# An antibody Fv against a helical patch of a cobinamide kinase

The target was the bifunctional adenosylcobinamide kinase/adenosylcobinamide-phosphate guanylyltransferase from Agathobacter, possibly one domain of it. All structures and outcomes here were computed, and none was tested experimentally.

Target sequence: MELYIGGFAQGKLEYVTNKYNCAKVYDGKSYKNLIQNVENKMITEKIVILDHFNDIIRNLFESELENAVCNAERLTEWLICSEEKYKYKLVIISDEIGCGIVPMEKLERGYRECCGRMLIKLADRADIVERIVCGLPQKIK

Starting Fv, numbered sequentially along each chain: VH: QVQLVQSGAEVKKPGSSVKVSCKASGYTILGSFLHWVRQAPGQGLEWIGYIVPVMGDTEYNQKFKDKATITADESTNTAYMELSSLRSEDTAVYYCARHRKNSIYWGQGTLVTVSS VL: DIQMTQSPSTLSASVGDRVTITCSASSSVDYLHWYQQKPGKAPKLLIYTATNLQSGVPARFSGSGSGTEFTLTISSLQPDDFATYYCHQFDYTDSTFGQGTKVEVK

Structure prediction before any mutation:
Amino acid sequence: MELYIGGFAQGKLEYVTNKYNCAKVYDGKSYKNLIQNVENKMITEKIVILDHFNDIIRNLFESELENAVCNAERLTEWLICSEEKYKYKLVIISDEIGCGIVPMEKLERGYRECCGRMLIKLADRADIVERIVCGLPQKIK
Amino acid sequence: QVQLVQSGAEVKKPGSSVKVSCKASGYTILGSFLHWVRQAPGQGLEWIGYIVPVMGDTEYNQKFKDKATITADESTNTAYMELSSLRSEDTAVYYCARHRKNSIYWGQGTLVTVSS
Amino acid sequence: DIQMTQSPSTLSASVGDRVTITCSASSSVDYLHWYQQKPGKAPKLLIYTATNLQSGVPARFSGSGSGTEFTLTISSLQPDDFATYYCHQFDYTDSTFGQGTKVEVK
């Protein structure tokens, strides 16, 4: 599994799709389609890109705040295990949700903290971690 | 760090059942492939099956589909294997093992003896 | 099911010998591992994914091969290496061990 992170509009998807030009791309807002296709053995590509991983976390907070952290942890573990079991390469792209001024709204604070924790978990498990700044990679792992 | 601790040895009569536990520490079992393997006296290693708790997924060796039931309890971070309809041929050391990418850890083994 | 056949079943050797154990699969395998087991102990991982030496395992152990033919080599046998060795293939729908190779004192 590989992880690519960076700020908004840093050219992350373009960088990754140039590296893996035959990959299937899924957007985080449509992550359930990826799950469904994996479970139904419909993934024919060797490389699967999941863009906007942070949007998945936001969706979990917006749809069920009470269980959002638990659901995020379960989904993150599911993604890692599914790559190993079904033998495709998973490439995850996410915005870095920064350590700026802490939002007053409880949902936004929870979302930011959860994104950070899930990115730490993903980075620990990834073979490659790169940060994209202005379209240029910075190798972290 | 990562440690798998299994329940103690058991002596059972033919026709009974046994449930072996495997408690993990140093990691959560949620995203782990937890395998069960047996070794009869003087014999080689034989795979029974695995569980992946987060996927709700179990796989069994065909030989053990009607013999073994693998479960997990995430709240206690513990996996279980139940063997039914025990026969003398089920006498073996039973191991749990965690398999993840470049990391494989084994429990200490649990001797199950089936004798009349 | 993939059948895994080890050769030889038993090997007599002296300290300092080069030991070679082979594992043959009935069809191509993606992941092959090598384990060492001593009496009364759980198996210990030596080599994962055919060629990668596990952390803490002595450099005299090496693995090679791909597809259906795999080899474990001990370049200079040490007293601690008298044990039984297993190859192990893992496909996430099936898992198979070889029958074992016992390395014993000549």

The Fv sat on a helical stretch of the target. Heavy-chain F33, V52, V54 and M55 made a hydrophobic cluster around target C81, and light-chain Y92 lay against target E84 and K85. Salt bridges ringed this center: heavy-chain D57 and E59 paired with target K85, heavy-chain E74, R100 and K101 with target R74, E77 and D127 respectively, and light-chain D30 with target K87.

## Round 1: heavy-chain L30->I + V52->L + light-chain D30->N

Heavy-chain L30 rested on target R74, heavy-chain V52 touched target C81, and light-chain D30 paired with target K87. The modelled interaction got much weaker, and the Fv could no longer be placed reliably. Altered hydrophobic shape or the lost charge may have been responsible, but the swaps could not be judged separately. The starting design was kept.

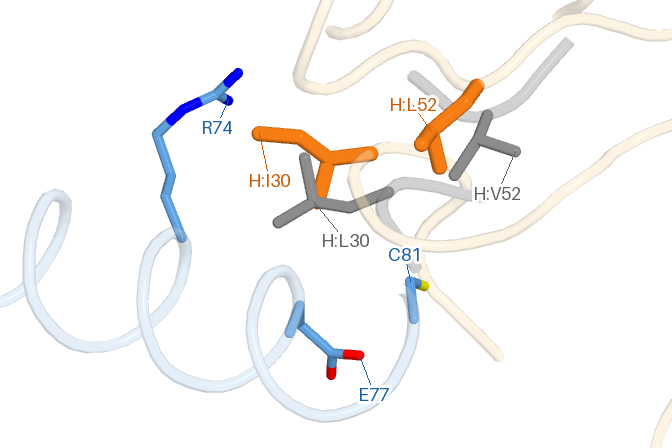
Heavy-chain L30->I + V52->L, overlaid on the earlier pose near target R74, E77 and C81, with old side chains gray, new ones orange and target residues blue. Here and below, any dashes link polar atoms that lie close in one sampled model; the description keeps to bonds found in a majority of the models.

## Round 2: light-chain D94->L

Light-chain D94, in CDR-L3, had no lasting contact with the target. Leucine there came out far behind in the prediction, with no dependable binding pose. The contacts did not explain this; perhaps the aspartate supported the loop's shape.

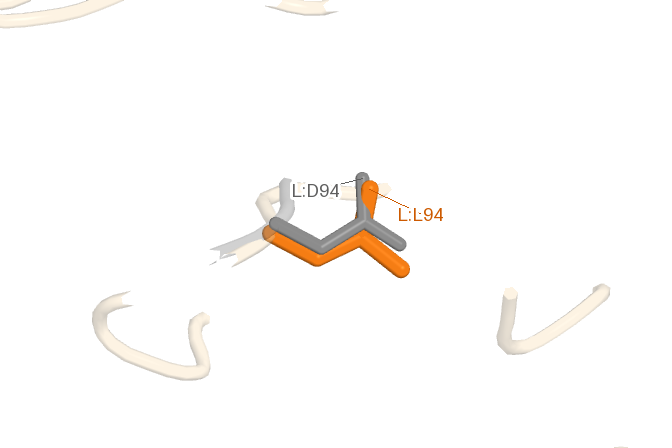
Light-chain D94->L, with no target residue near enough to draw.

## Round 3: light-chain Y92->K

The ring of light-chain Y92, in CDR-L3, lay against target E84 and K85. The calculation disfavored the swap. The lysine touched target K85 but not E84, while heavy-chain M55 picked up contact with target K85. Reduced packing and a positive charge beside a target lysine plausibly outweighed that gain.

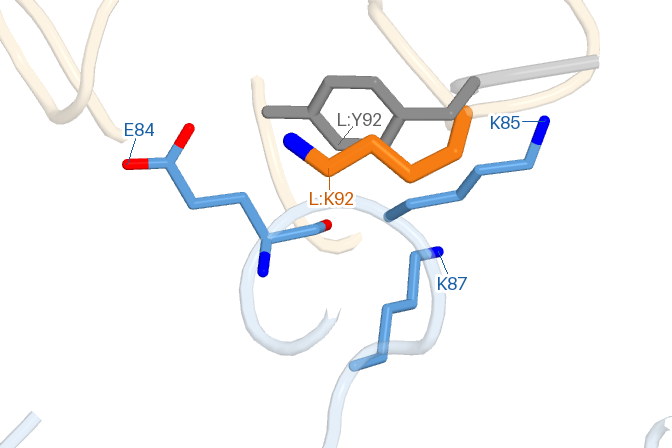
Light-chain Y92->K beside target E84, K85 and K87.

## Round 4: heavy-chain G31->Y + F33->I + light-chain D30->T

In CDR-H1, heavy-chain G31 grazed target E77 and C81, and heavy-chain F33 covered target C81, E84 and K85. Light-chain D30 bridged to target K87. This variant fell far behind the starting design in the prediction, and its placement was uncertain. Crowding at the former glycine and loss of the phenyl ring were both possible causes.

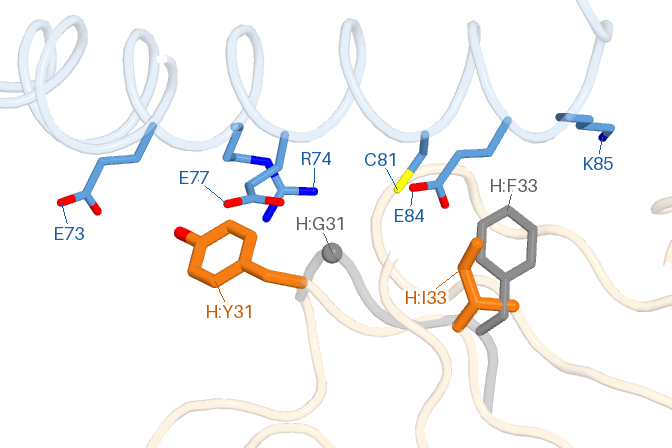
Heavy-chain G31->Y + F33->I with target E73, R74, E77, C81, E84 and K85.

## Round 5: heavy-chain L30->Y + D57->N

Heavy-chain L30 leaned on target R74, and heavy-chain D57, in CDR-H2, formed a salt bridge with target K85. The pair was strongly disfavored by the calculation, leaving no trustworthy contacts to read. Neutral asparagine could not have kept the salt bridge, although the bulkier tyrosine may also have fitted poorly.

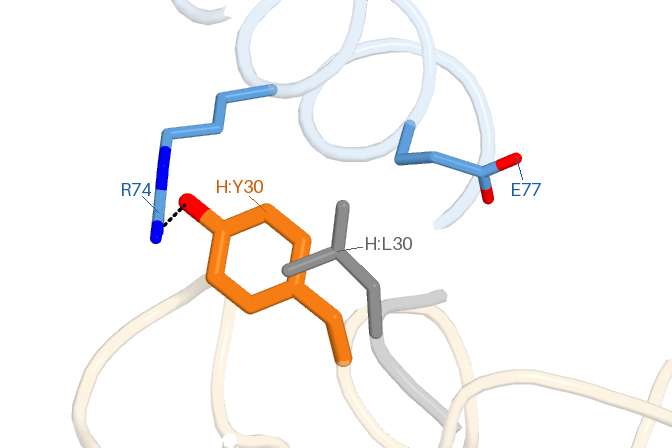
Heavy-chain L30->Y near target R74 and E77.

## Round 6: heavy-chain G31->I + Y50->V + light-chain D30->L

Heavy-chain G31 skimmed target E77 and C81, heavy-chain Y50 brushed target K85, and light-chain D30 paired with target K87. The modelled interaction weakened sharply, and no clear pose emerged. A branched residue may have strained the backbone at the glycine, but no swap was isolated.

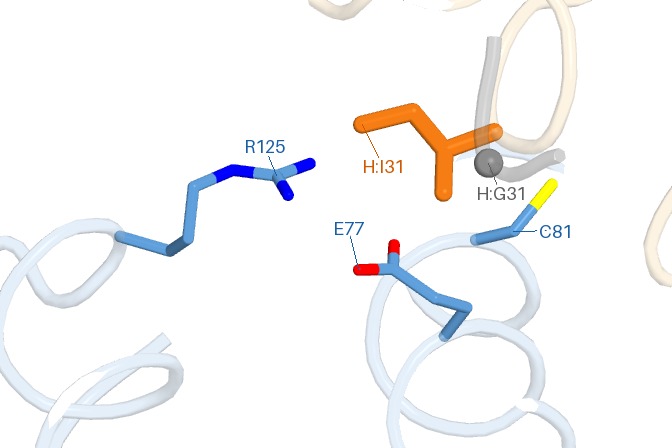
Heavy-chain G31->I with target E77, C81 and R125.

## Round 7: heavy-chain Y50->E

Heavy-chain Y50, in CDR-H2, made only glancing contact with target K85. With glutamate, the design came out far behind in the prediction and had no reliable position on the target. So slight a contact did not explain the loss. The ring may have braced neighboring loops, or another acid near heavy-chain D57 and E59 may have been repelled.

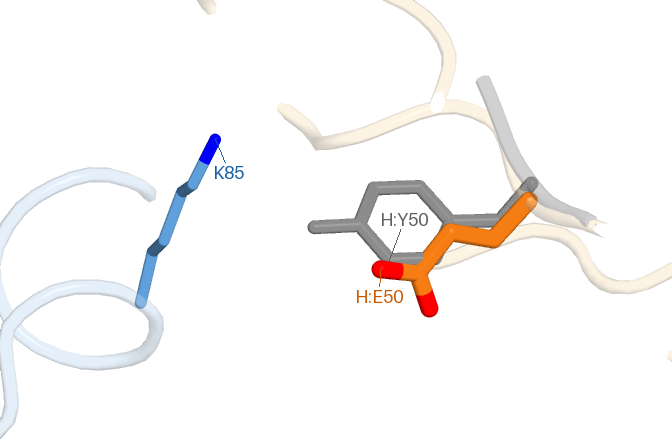
Heavy-chain Y50->E, overlaid on the earlier pose beside target K85.

## Round 8: light-chain D91->E

Light-chain D91, in CDR-L3, only just reached target K87. The calculation strongly disfavored the swap and gave no convincing pose. Since the charge was unchanged, the extra methylene probably disturbed the local geometry.

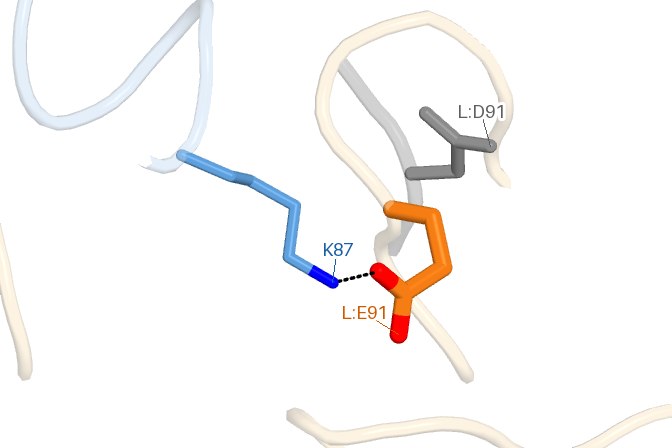
Light-chain D91->E near target K87.

## Round 9: heavy-chain G31->L + light-chain Y92->M

Heavy-chain G31 lay at the fringe of target E77 and C81, and light-chain Y92 rested against target E84 and K85. The modelled interaction became much weaker, with the binding mode unresolved. As in rounds 4 and 6, there may have been little room at the glycine, though it was never changed alone.

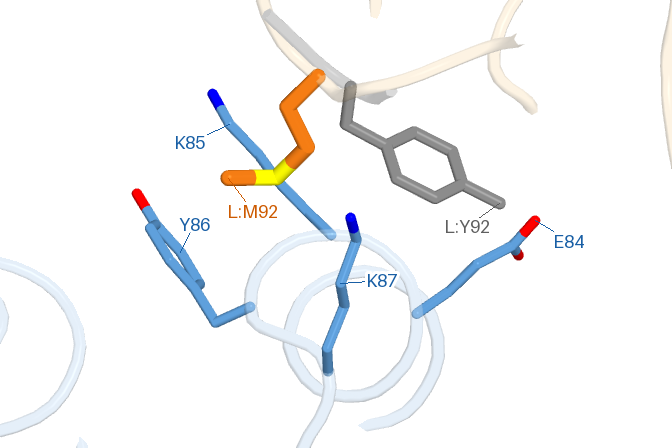
Light-chain Y92->M, overlaid on the earlier pose with target E84, K85, Y86 and K87.

## Round 10: heavy-chain F33->H

Heavy-chain F33 lay across target C81, E84 and K85. Histidine put the design far behind in the prediction, and its contacts could not be assigned. This lone swap suggested that a smaller, more polar ring was a poor cover for the aliphatic stems of target E84 and K85.

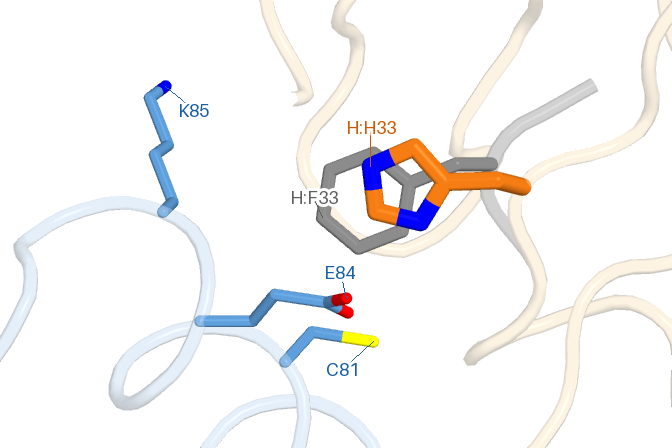
Heavy-chain F33->H with target C81, E84 and K85.

## Round 11: heavy-chain F33->V + light-chain D30->Q

These swaps replaced the heavy-chain ring over target C81, E84 and K85 and the light-chain acid paired with target K87. They were heavily disfavored by the calculation, and no settled pose was found. Valine may have been too small to fill the ring's place, although the glutamine could have contributed. The starting design remained the best design so far.

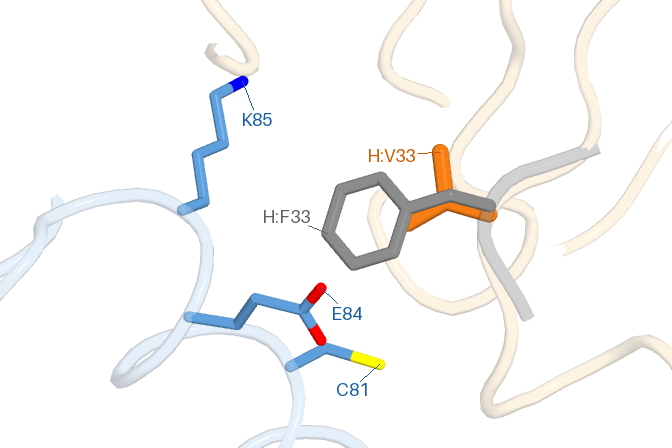
Heavy-chain F33->V, overlaid on the earlier pose near target C81, E84 and K85.

## Round 12: light-chain D30->R + Y92->P

Light-chain D30, in CDR-L1, bridged to target K87, and light-chain Y92 touched target E84 and K85. The variant came out ahead in the prediction and became the best design so far.

The arginine hydrogen-bonded to the backbone of target E84 and lay along target K87, while the proline nestled against target E84, K85 and K87. Heavy-chain D57 and H99 gained hydrogen bonds to target Y86 and E84 respectively, and heavy-chain F33 lost contact with target C81. Proline may have stiffened CDR-L3 while arginine's reach helped reseat the Fv, but neither could be credited alone. The original salt bridge was evidently dispensable in this combination.

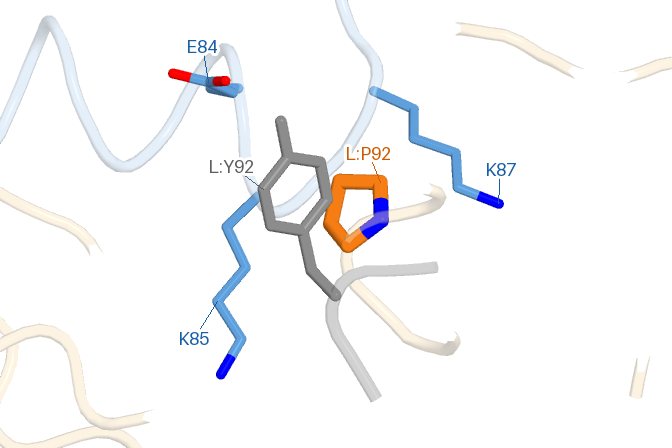
Light-chain Y92->P with target E84, K85 and K87.

## Round 13: light-chain Y31->K

Light-chain Y31, in CDR-L1, had no consistent partner on the target. The modelled interaction got stronger than in round 12, and the swap was carried forward. The lysine formed a salt bridge with target E84, which probably helped by adding a complementary charge from a previously idle position.

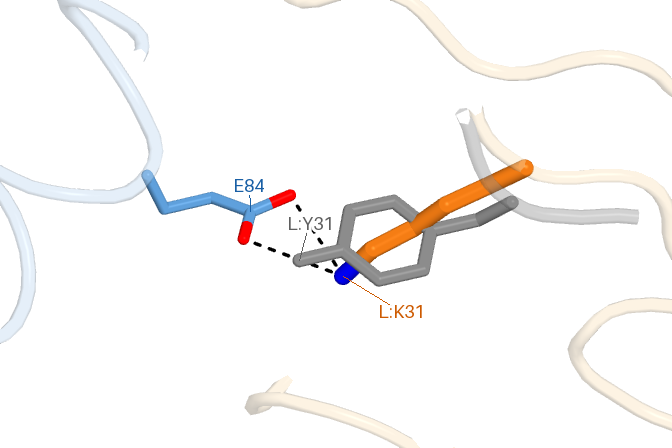
Light-chain Y31->K near target E84.

## Round 14: heavy-chain D57->W + light-chain K31->Q + P92->A

Heavy-chain D57 now touched target K85 and hydrogen-bonded to target Y86. Light-chain K31 paired with target E84, and light-chain P92 sat against target K85 and K87. The prediction put this variant far behind the best design so far, without a credible pose, and it was dropped. Lost charge pairing, tryptophan's bulk or a looser loop could each have contributed.

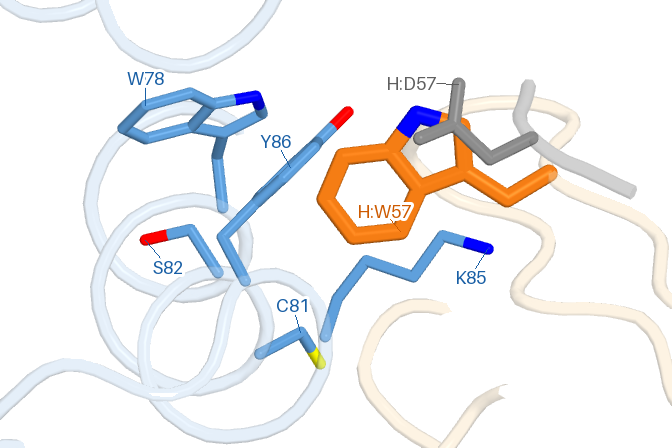
Heavy-chain D57->W with target W78, C81, S82, K85 and Y86.

## Round 15: heavy-chain L30->I + F33->W + K101->Q

Heavy-chain L30 rested on target R74, and heavy-chain F33 on target E84 and K85. Heavy-chain K101, in CDR-H3, hydrogen-bonded to the backbone of target R125 and paired with target D127. The combination was favored by the calculation and became the best design so far.

The isoleucine only grazed target R74, and the tryptophan still covered target E84 and K85. The glutamine gave up the salt bridge but lay against target I80 and R125, hydrogen-bonding to the latter's backbone and side chain. Heavy-chain D57 regained its salt bridge with target K85 and lost its bond to target Y86. The broader ring or the glutamine's fit may have explained the gain, though neither was tested alone.

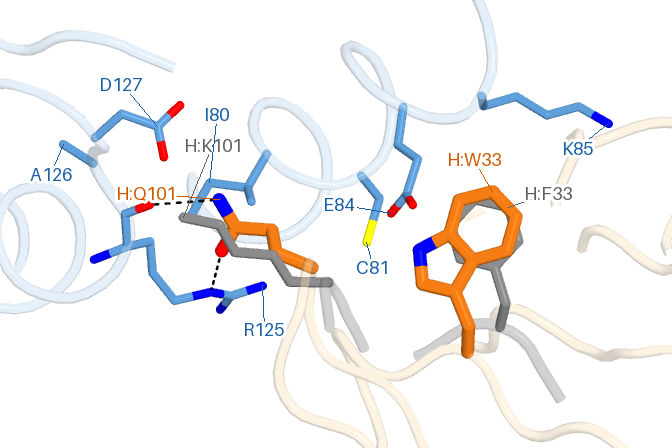
Heavy-chain F33->W + K101->Q with target I80, C81, E84, K85, R125, A126 and D127.

## Round 16: heavy-chain W33->E + light-chain D91->Y

Heavy-chain W33 covered target E84 and K85, and light-chain D91 by now formed a salt bridge with target K87. The modelled interaction got far weaker, and the Fv's placement became unreliable. Putting an acid in place of the ring beside target E84 was a likely cost, as was losing the salt bridge. Neither swap was kept.

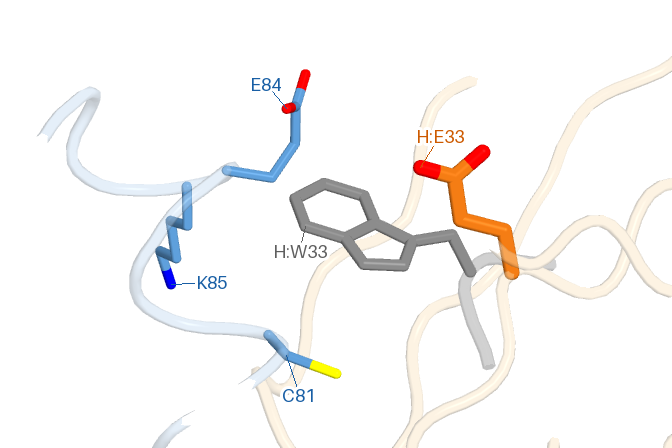
Heavy-chain W33->E with target C81, E84 and K85.

## The resulting design

The design from round 15 was the best overall, far ahead of the start in the prediction. It carried heavy-chain L30->I + F33->W + K101->Q and light-chain D30->R + Y31->K + Y92->P.

Final sequence: VH: QVQLVQSGAEVKKPGSSVKVSCKASGYTIIGSWLHWVRQAPGQGLEWIGYIVPVMGDTEYNQKFKDKATITADESTNTAYMELSSLRSEDTAVYYCARHRQNSIYWGQGTLVTVSS VL: DIQMTQSPSTLSASVGDRVTITCSASSSVRKLHWYQQKPGKAPKLLIYTATNLQSGVPARFSGSGSGTEFTLTISSLQPDDFATYYCHQFDPTDSTFGQGTKVEVK

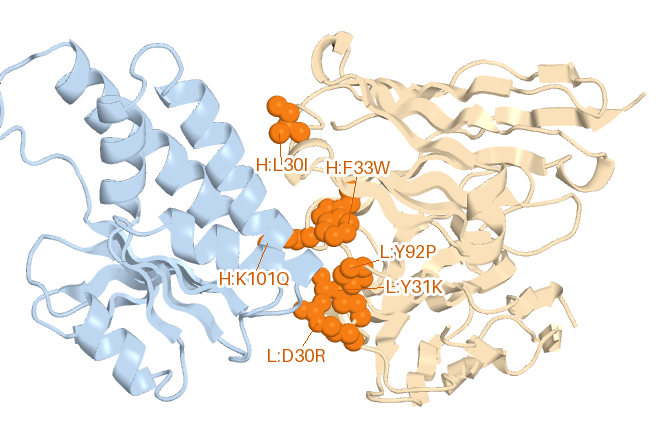
The whole final complex, with the target pale blue, the binder pale orange and side chains that differ from the start as orange spheres.

## What this target wanted from a binder

The predictions favored a hydrophobic center with well-placed polar partners around it. Heavy-chain V52, V54 and M55 together covered the helix around target W78 and C81, although the latter two binder positions were never varied. Heavy-chain position 33 appeared to need a large aromatic ring, phenylalanine or tryptophan, over target E84 and K85.

Target E84, K85 and K87 carried much of the remaining interface. The favored design met target E84 with a lysine at light-chain 31 and a hydrogen bond from heavy-chain H99, target K85 with an aspartate at heavy-chain 57, and target K87 with an aspartate at light-chain 91. Light-chain R30 and P92, favored as a pair, lay against the same stretch. Farther out, neutral heavy-chain Q101 fitted target I80 and R125, while heavy-chain E74 and R100 kept their salt bridges to target R74 and E77.

Single swaps argued against histidine at heavy-chain 33, glutamate at heavy-chain 50 or light-chain 91, lysine at light-chain 92 and leucine at light-chain 94. Combined swaps argued, less firmly, against bulk at heavy-chain G31, nonaromatic residues at heavy-chain 33 and removing the acid at heavy-chain 57. The predictions also favored caution at the margins, where residues with little or no target contact could still be very costly to replace.